Nanobody mutants against a Shewanella OmpA-like domain

The target is an OmpA-like domain-containing protein from Shewanella: MRILAVILMLMSVKSWANCDSNNDLGGISFDKNSSYFGKAASQVLDAILDPTAPGYLRLEFAINSNEGDEQLRQYNLWLAQRRIDRVREYLGNKGFAAPVVSLIRTAATDTSRNLQLVWCEESDSAPKSLVADR

The starting nanobody, numbered sequentially rather than by an antibody scheme: QVQLVESGGGLVQAGGSLRLSCAASGSISGYLSMGWYRQAPGKQRELVAAITSRGRITYADSVKGRFTLSRDNAKNTVYLQMNSLKPEDTAVYYCNVLRRGQYWGQGTQVTVSS

Predicted structure:
Amino acid sequence: MRILAVILMLMSVKSWANCDSNNDLGGISFDKNSSYFGKAASQVLDAILDPTAPGYLRLEFAINSNEGDEQLRQYNLWLAQRRIDRVREYLGNKGFAAPVVSLIRTAATDTSRNLQLVWCEESDSAPKSLVADR
Amino acid sequence: QVQLVESGGGLVQAGGSLRLSCAASGSISGYLSMGWYRQAPGKQRELVAAITSRGRITYADSVKGRFTLSRDNAKNTVYLQMNSLKPEDTAVYYCNVLRRGQYWGQGTQVTVSS
């Protein structure tokens, strides 16, 4: 008689999906047509390297939809991905151990060239108190 | 719901010292970092020094060897000891806490006269 071991993977349900942009830690700016970032940006990344609570880092980048210009849209997507990849590489080289997820979104009006950093705690509820500080 | 109270700024002659304090009240358990930024007139706000929850400290190159960041976890307080001050250190100094977002103090003026 063979005993079948059922491995039950407990996944933390929806704590990660409920991470609100209100948990914004600031961002990293890029120069036009560049995927490289300087010392000021690397110092921002250094400040988040050692989380003690379980969670993940979300990297967000918005690009213009560039309606009617497929080549420009593909270039902007490609550049956004390279910017994300350089940040992932920096974090990896510095020993950042939490999961990193990324999101590229299209928006008709967002041209800031900022990669937004969001820290999402596993036990988080969406904290409205951060909005009240403004 | 985090409040930051800064103290210790002021006017000092070049070569002098100041110690800044920032006390955080409210729930900051599990913070990513606490530290100091500064902004001089006409310039962008820049990192001065930050410490992560696990004790990793980062300094701006312009202050290494002159400034020392320390913390008292029991009091949720960070300190910036500023020695060998120069006129270019003149700025408003802001306490910063990264947790579920960014928290900023009101700022304290540091003025270094030559």

All structures and binding outcomes here are computer predictions, not measurements.

1. The first mutant combines S53Q in CDR2 with R100G in CDR3. The nanobody's Ser53 only grazes target Asp50 and Thr52, while Arg100 forms salt bridges with target Glu121 and Asp124. The pair is predicted to weaken binding, and the starting design remains the baseline. No reliable pose emerges. Losing the salt bridges is a plausible cause, but the two mutations cannot be separated.

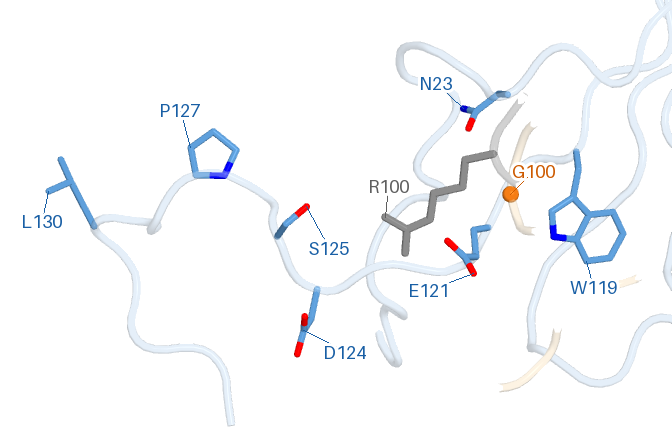
R100G near target Glu121 and Asp124, with the old side chain gray, the new one orange and target residues blue. These views use one predicted model apiece and draw its polar contacts as dashes; the text follows the consensus of the predictions, so the two can differ.

2. R54W replaces a CDR2 arginine that lies against target Asp50 and Thr52 and hydrogen-bonds to the backbone of Pro51. By the model, this mutant is far less likely to bind. It has no dependable pose, perhaps because a broad, rigid indole cannot fit along this target loop as a flexible chain does.

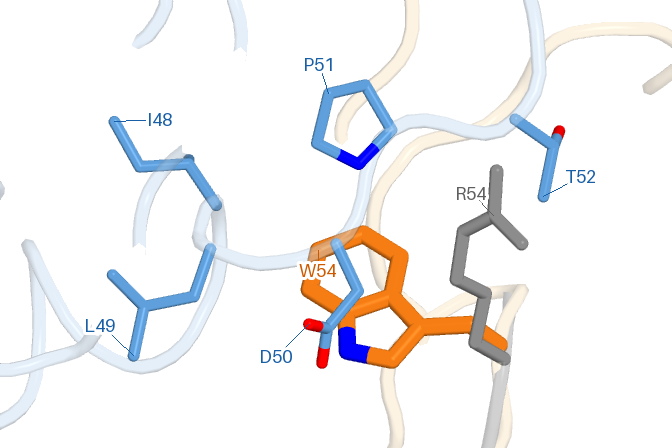
R54W overlaid on the baseline pose, beside target Asp50, Pro51 and Thr52.

3. R54L exchanges the same arginine, with its loop contacts and backbone hydrogen bond, for leucine. This is predicted to improve binding and becomes the baseline. Leu54 gives up the hydrogen bond but still rests on target Asp50 and Thr52, suggesting that compact nonpolar packing matters more here than charge.

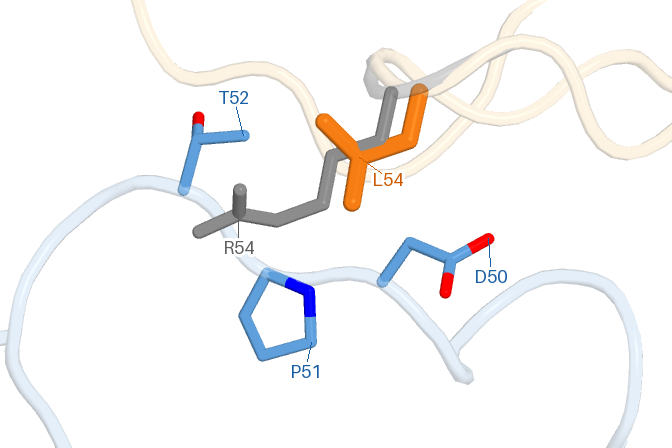
R54L with target Asp50, Pro51 and Thr52.

4. Q102N shortens a CDR3 glutamine that sits against target Leu25. Predicted binding weakens, so Gln102 stays. Asparagine, one methylene shorter, seems to lack the reach and only skims target residues 24 to 26. Elsewhere the nanobody gains some hydrophobic packing, but its Thr52 leaves target Ala47 and its Lys64 approaches the like-charged target Lys39.

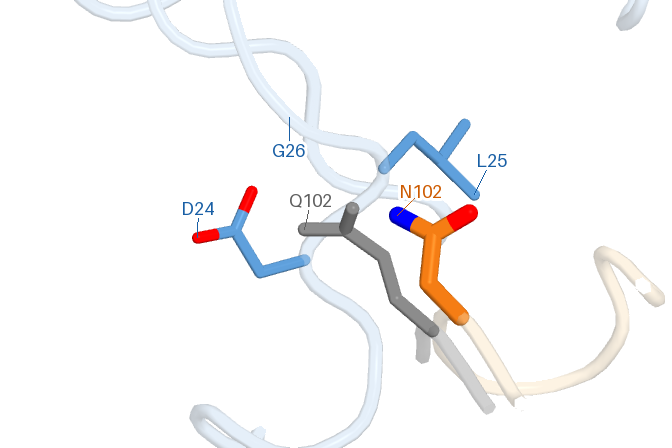
Q102N beside target Asp24, Leu25 and Gly26.

5. L32Y changes a CDR1 leucine nestled against target Leu25, Pro51 and Trp119. The mutation is predicted to impair binding severely and is dropped. The model finds no convincing pose. On this hydrophobic patch, either the larger ring or its polar hydroxyl could be responsible.

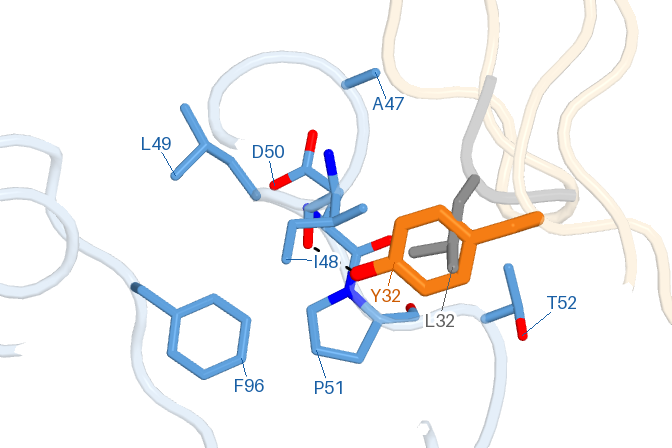
L32Y near target Ala47, Ile48 and Pro51.

6. S53H and T58S both fall in CDR2, where Ser53 now hydrogen-bonds to the backbone of target Asp50 and Thr58 leans on Gln43 in a target helix. Together they make binding much less likely in the model. His53 keeps the hydrogen bond and adds packing, but Ser58 hardly reaches Gln43. Despite small gains in CDR1, Leu32 loses target Trp119 and Leu54 loses target Thr52. These losses may explain the decline, though neither mutation can be singled out.

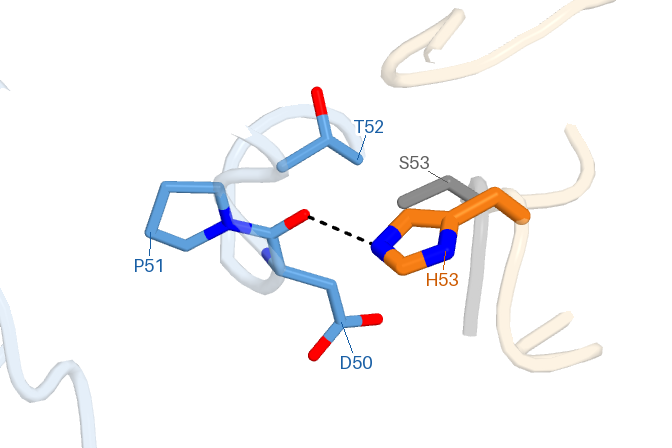
S53H with target Asp50, Pro51 and Thr52.

7. G101A adds a methyl group to a CDR3 glycine that just brushes target residues 22 to 25. Predicted binding is essentially unchanged, and the baseline keeps glycine. Alanine makes the same glancing contacts, so the methyl apparently neither clashes nor fills anything useful.

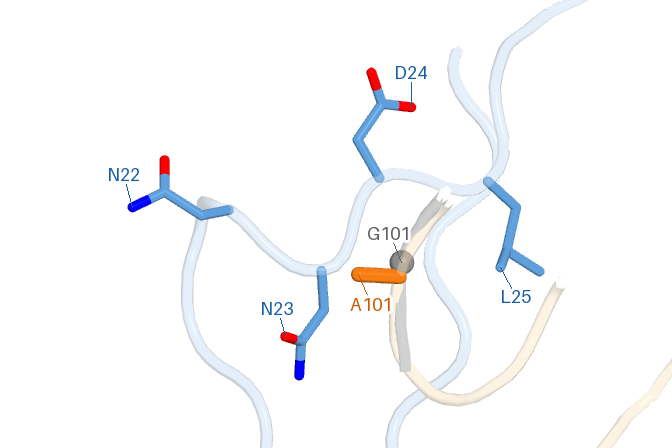
G101A alongside target Asn22, Asn23, Asp24 and Leu25.

8. L32Y is now paired with T52A. Leu32 covers the target's Leu25, Pro51 and Trp119, while the nanobody's Thr52, in CDR2, touches target Ala47 and Asp50 and hydrogen-bonds to the latter. A large loss of binding is predicted, with no trustworthy pose. Tyrosine did as much by itself, so this says little about the alanine.

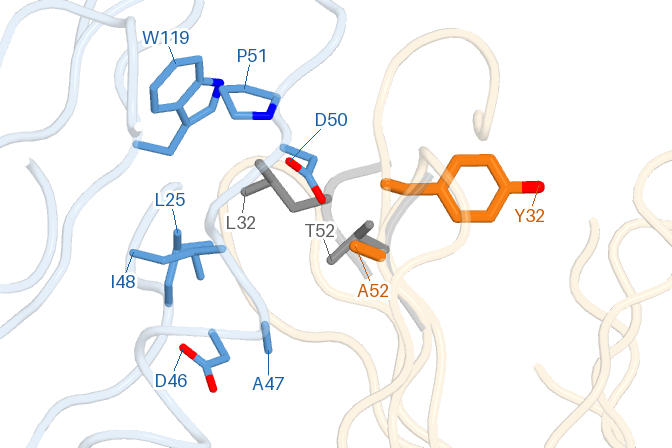
L32Y and T52A overlaid on the baseline pose, near target Leu25, Ala47, Asp50, Pro51 and Trp119.

9. R56F replaces a CDR2 arginine that lies along target Leu49 and forms a salt bridge with Asp50. The model makes this mutant far less likely to bind and cannot place it reliably. Phenylalanine might suit the leucine, but it offers the carboxylate no partner, which suggests that the salt bridge matters.

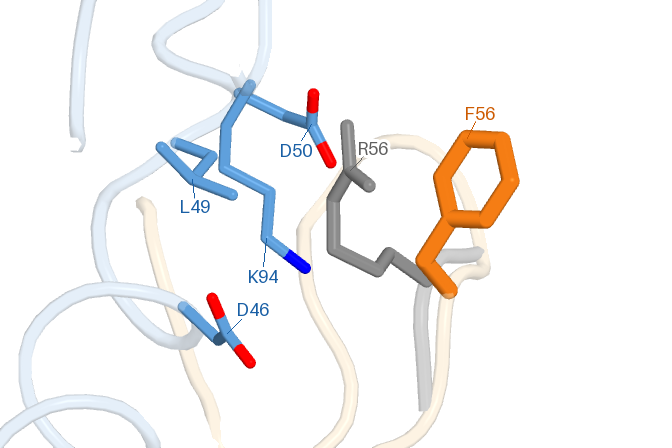
R56F overlaid on the baseline pose, near target Leu49 and Asp50.

10. L32F returns to the leucine on target Leu25, Pro51 and Trp119. It is predicted to strengthen binding and joins R54L in the baseline. Phe32 keeps all three contacts and adds target Ile48, probably filling the patch more completely, although framework Asp61 loses its packing against target Lys39. Since a ring fits, tyrosine's hydroxyl is the likely problem in the earlier mutants.

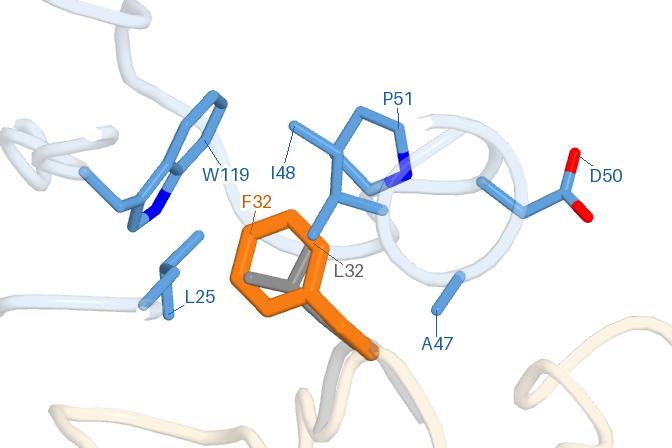
L32F among target Leu25, Ile48, Pro51 and Trp119.

11. T52A, alone this time, trims the nanobody threonine that touches target Ala47 and hydrogen-bonds to Asp50. Predicted binding falls sharply, so the threonine stays. No credible pose remains. Alanine lacks both the hydroxyl and some packing surface, and the hydrogen bond to Asp50 may well be an anchor.

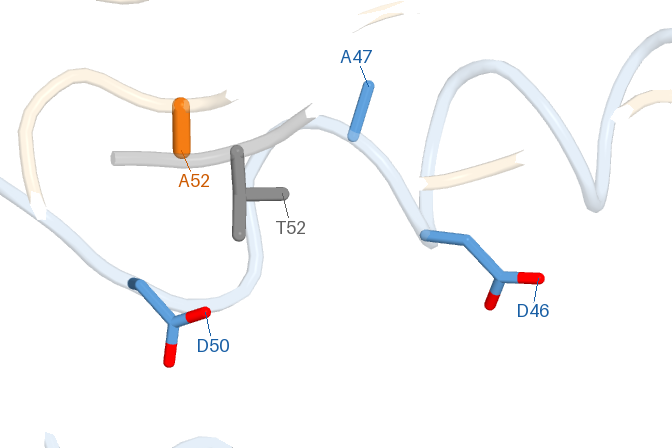
T52A beside target Asp46, Ala47 and Asp50.

12. R99K and R100Y alter neighbouring CDR3 arginines. In this baseline Arg99 only grazes target Leu25, while Arg100 lies against Glu121 and forms a salt bridge with it. The combination is predicted to impair binding. Lys99 remains peripheral, Tyr100 touches Glu121 without pairing its charge, and Leu54 slips off target Thr52. The missing salt bridge is the natural suspect, though it is not tested alone.

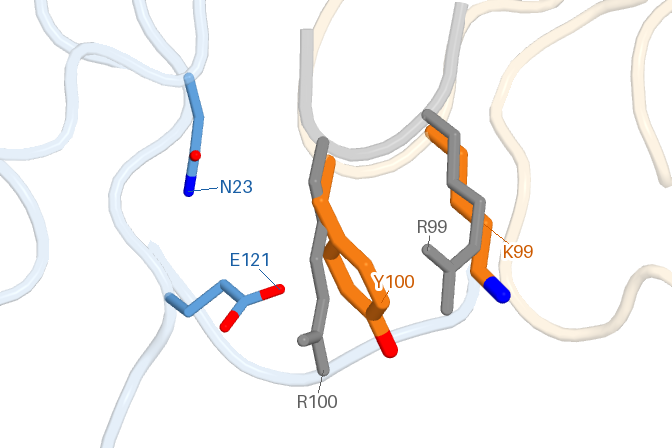
R99K and R100Y near target Asn23 and Glu121.

13. F32Y comes with T58S. Phe32 contacts target Leu25, Ile48, Pro51 and Trp119, and Thr58 rests on target Gln43 and Asp46. Binding is predicted to be much weaker, and the model settles on no pose. This again fits a hydroxyl being unwelcome at position 32, although Ser58 may contribute.

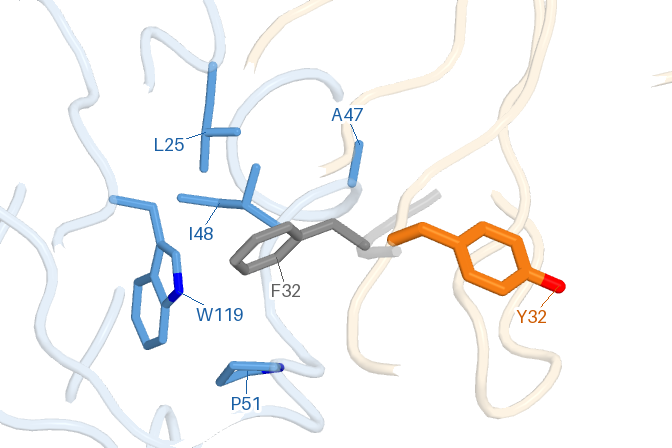
F32Y overlaid on the baseline pose, among target Leu25, Ile48, Pro51 and Trp119.

14. F32Q and Y59H replace the phenylalanine on the hydrophobic patch and a CDR2 tyrosine whose backbone hydrogen-bonds to target Gln43. By the model, the mutant is less likely to bind. His59 preserves its backbone bond. Gln32 hydrogen-bonds to the backbone of target Ile48 and still touches Pro51, but gives up Leu25 and Trp119. That lost hydrophobic cover probably outweighs the new bond, though His59 and several shifted contacts elsewhere blur the attribution.

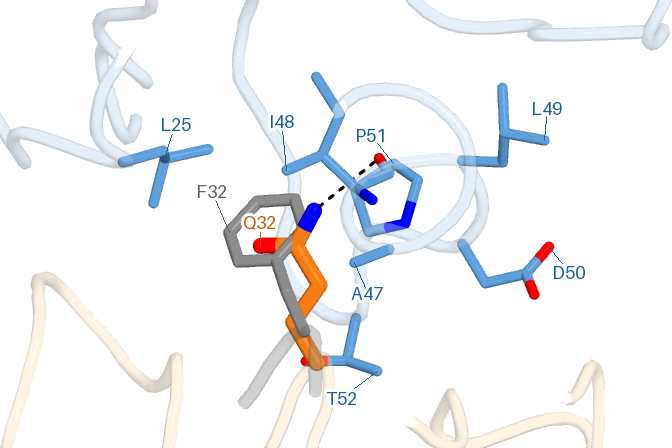
F32Q near target Leu25, Ile48 and Pro51.

15. L54Y swaps the leucine resting on target Asp50 and Thr52 for tyrosine. The prediction is a steep drop in binding, with no well-defined pose. Taken with tryptophan, this suggests that the site accommodates aliphatic chains but not bulky rings.

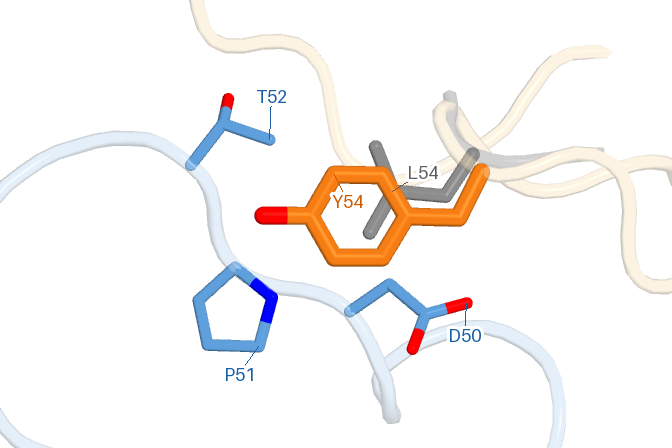
L54Y beside target Asp50, Pro51 and Thr52.

16. G30N and S33Q flank Phe32 in CDR1. Gly30 scarcely meets target Thr52, while Ser33 contacts target Ala47 and hydrogen-bonds to its backbone. The pair is predicted to improve binding, and both enter the baseline. Asn30 hydrogen-bonds to target Thr52 and packs against it and Ala53. Gln33 stays on Ala47 without the hydrogen bond, and CDR2 sheds a few contacts with the same helix. A firmer hold on the target loop could explain the gain, but neither mutation is tested separately.

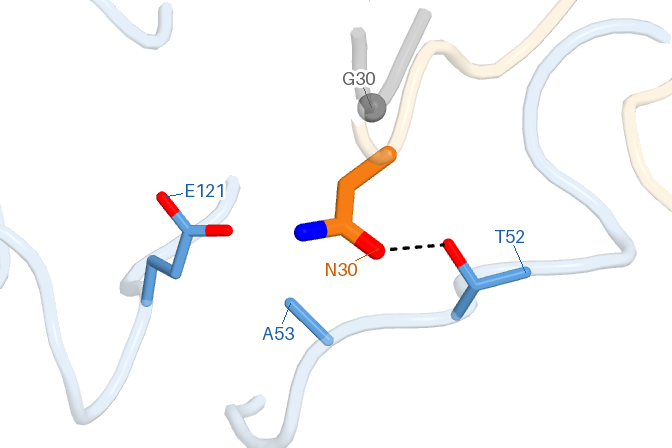
G30N near target Thr52 and Ala53.

17. L54N puts a polar side chain of similar size in place of the leucine on target Asp50 and Thr52. It is predicted to weaken binding, so Leu54 remains. Asn54 keeps Asp50 but loses target Thr52, implying that avoiding bulk is not enough and the side chain must also pack across both residues.

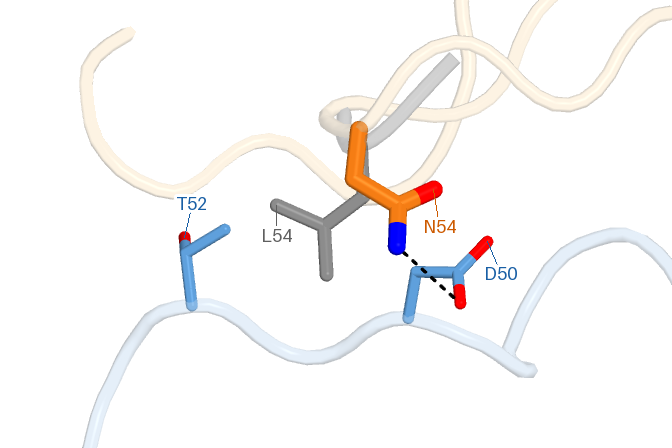
L54N with target Asp50 and Thr52.

The best design is mutant 16, which carries G30N, L32F, S33Q and R54L. It has a confidently modelled interface and is predicted to bind far better than the starting nanobody.

Its sequence is: QVQLVESGGGLVQAGGSLRLSCAASGSISNYFQMGWYRQAPGKQRELVAAITSLGRITYADSVKGRFTLSRDNAKNTVYLQMNSLKPEDTAVYYCNVLRRGQYWGQGTQVTVSS

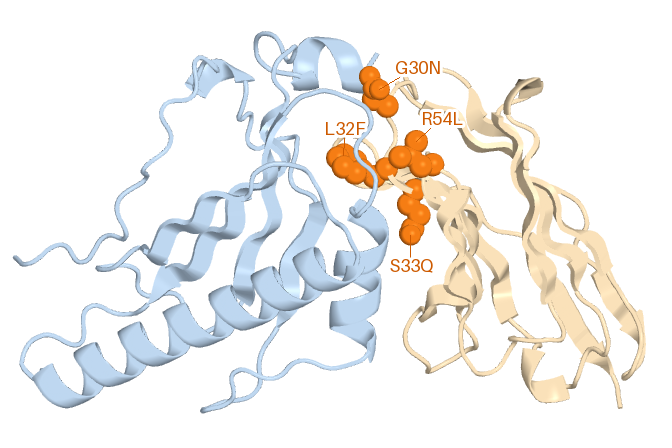
The whole final complex, with the target pale blue, the nanobody pale orange and the side chains that differ from the start as orange spheres.

The predictions favor a binder that covers the target's hydrophobic patch and grips the adjacent loop. On the patch formed by Leu25, Ile48, Pro51 and Trp119, phenylalanine does best at nanobody position 32. Leucine serves, tyrosine is strongly disfavored, and glutamine looks poor in the one pairing tried.

In the loop, target Asp50 is the focus. The model favors keeping the nanobody's Thr52 for its hydrogen bond and Arg56 for its salt bridge, with Ser53 bonding to the target backbone. Position 54 prefers leucine to arginine or asparagine, and large aromatics are best avoided there. Asn30, which reaches target Thr52 and Ala53, and Gln33, on target Ala47, are favored as a pair.

Around this core, the final model pairs the nanobody's Arg99 and Arg100 with target Glu121, Arg100 also with Asp124, and Asp61 with Lys39. Keeping a positive charge at 100 looks prudent, although the evidence comes only from double mutants. Glutamine is favored over the shorter asparagine at 102, while position 101 takes glycine or alanine about equally.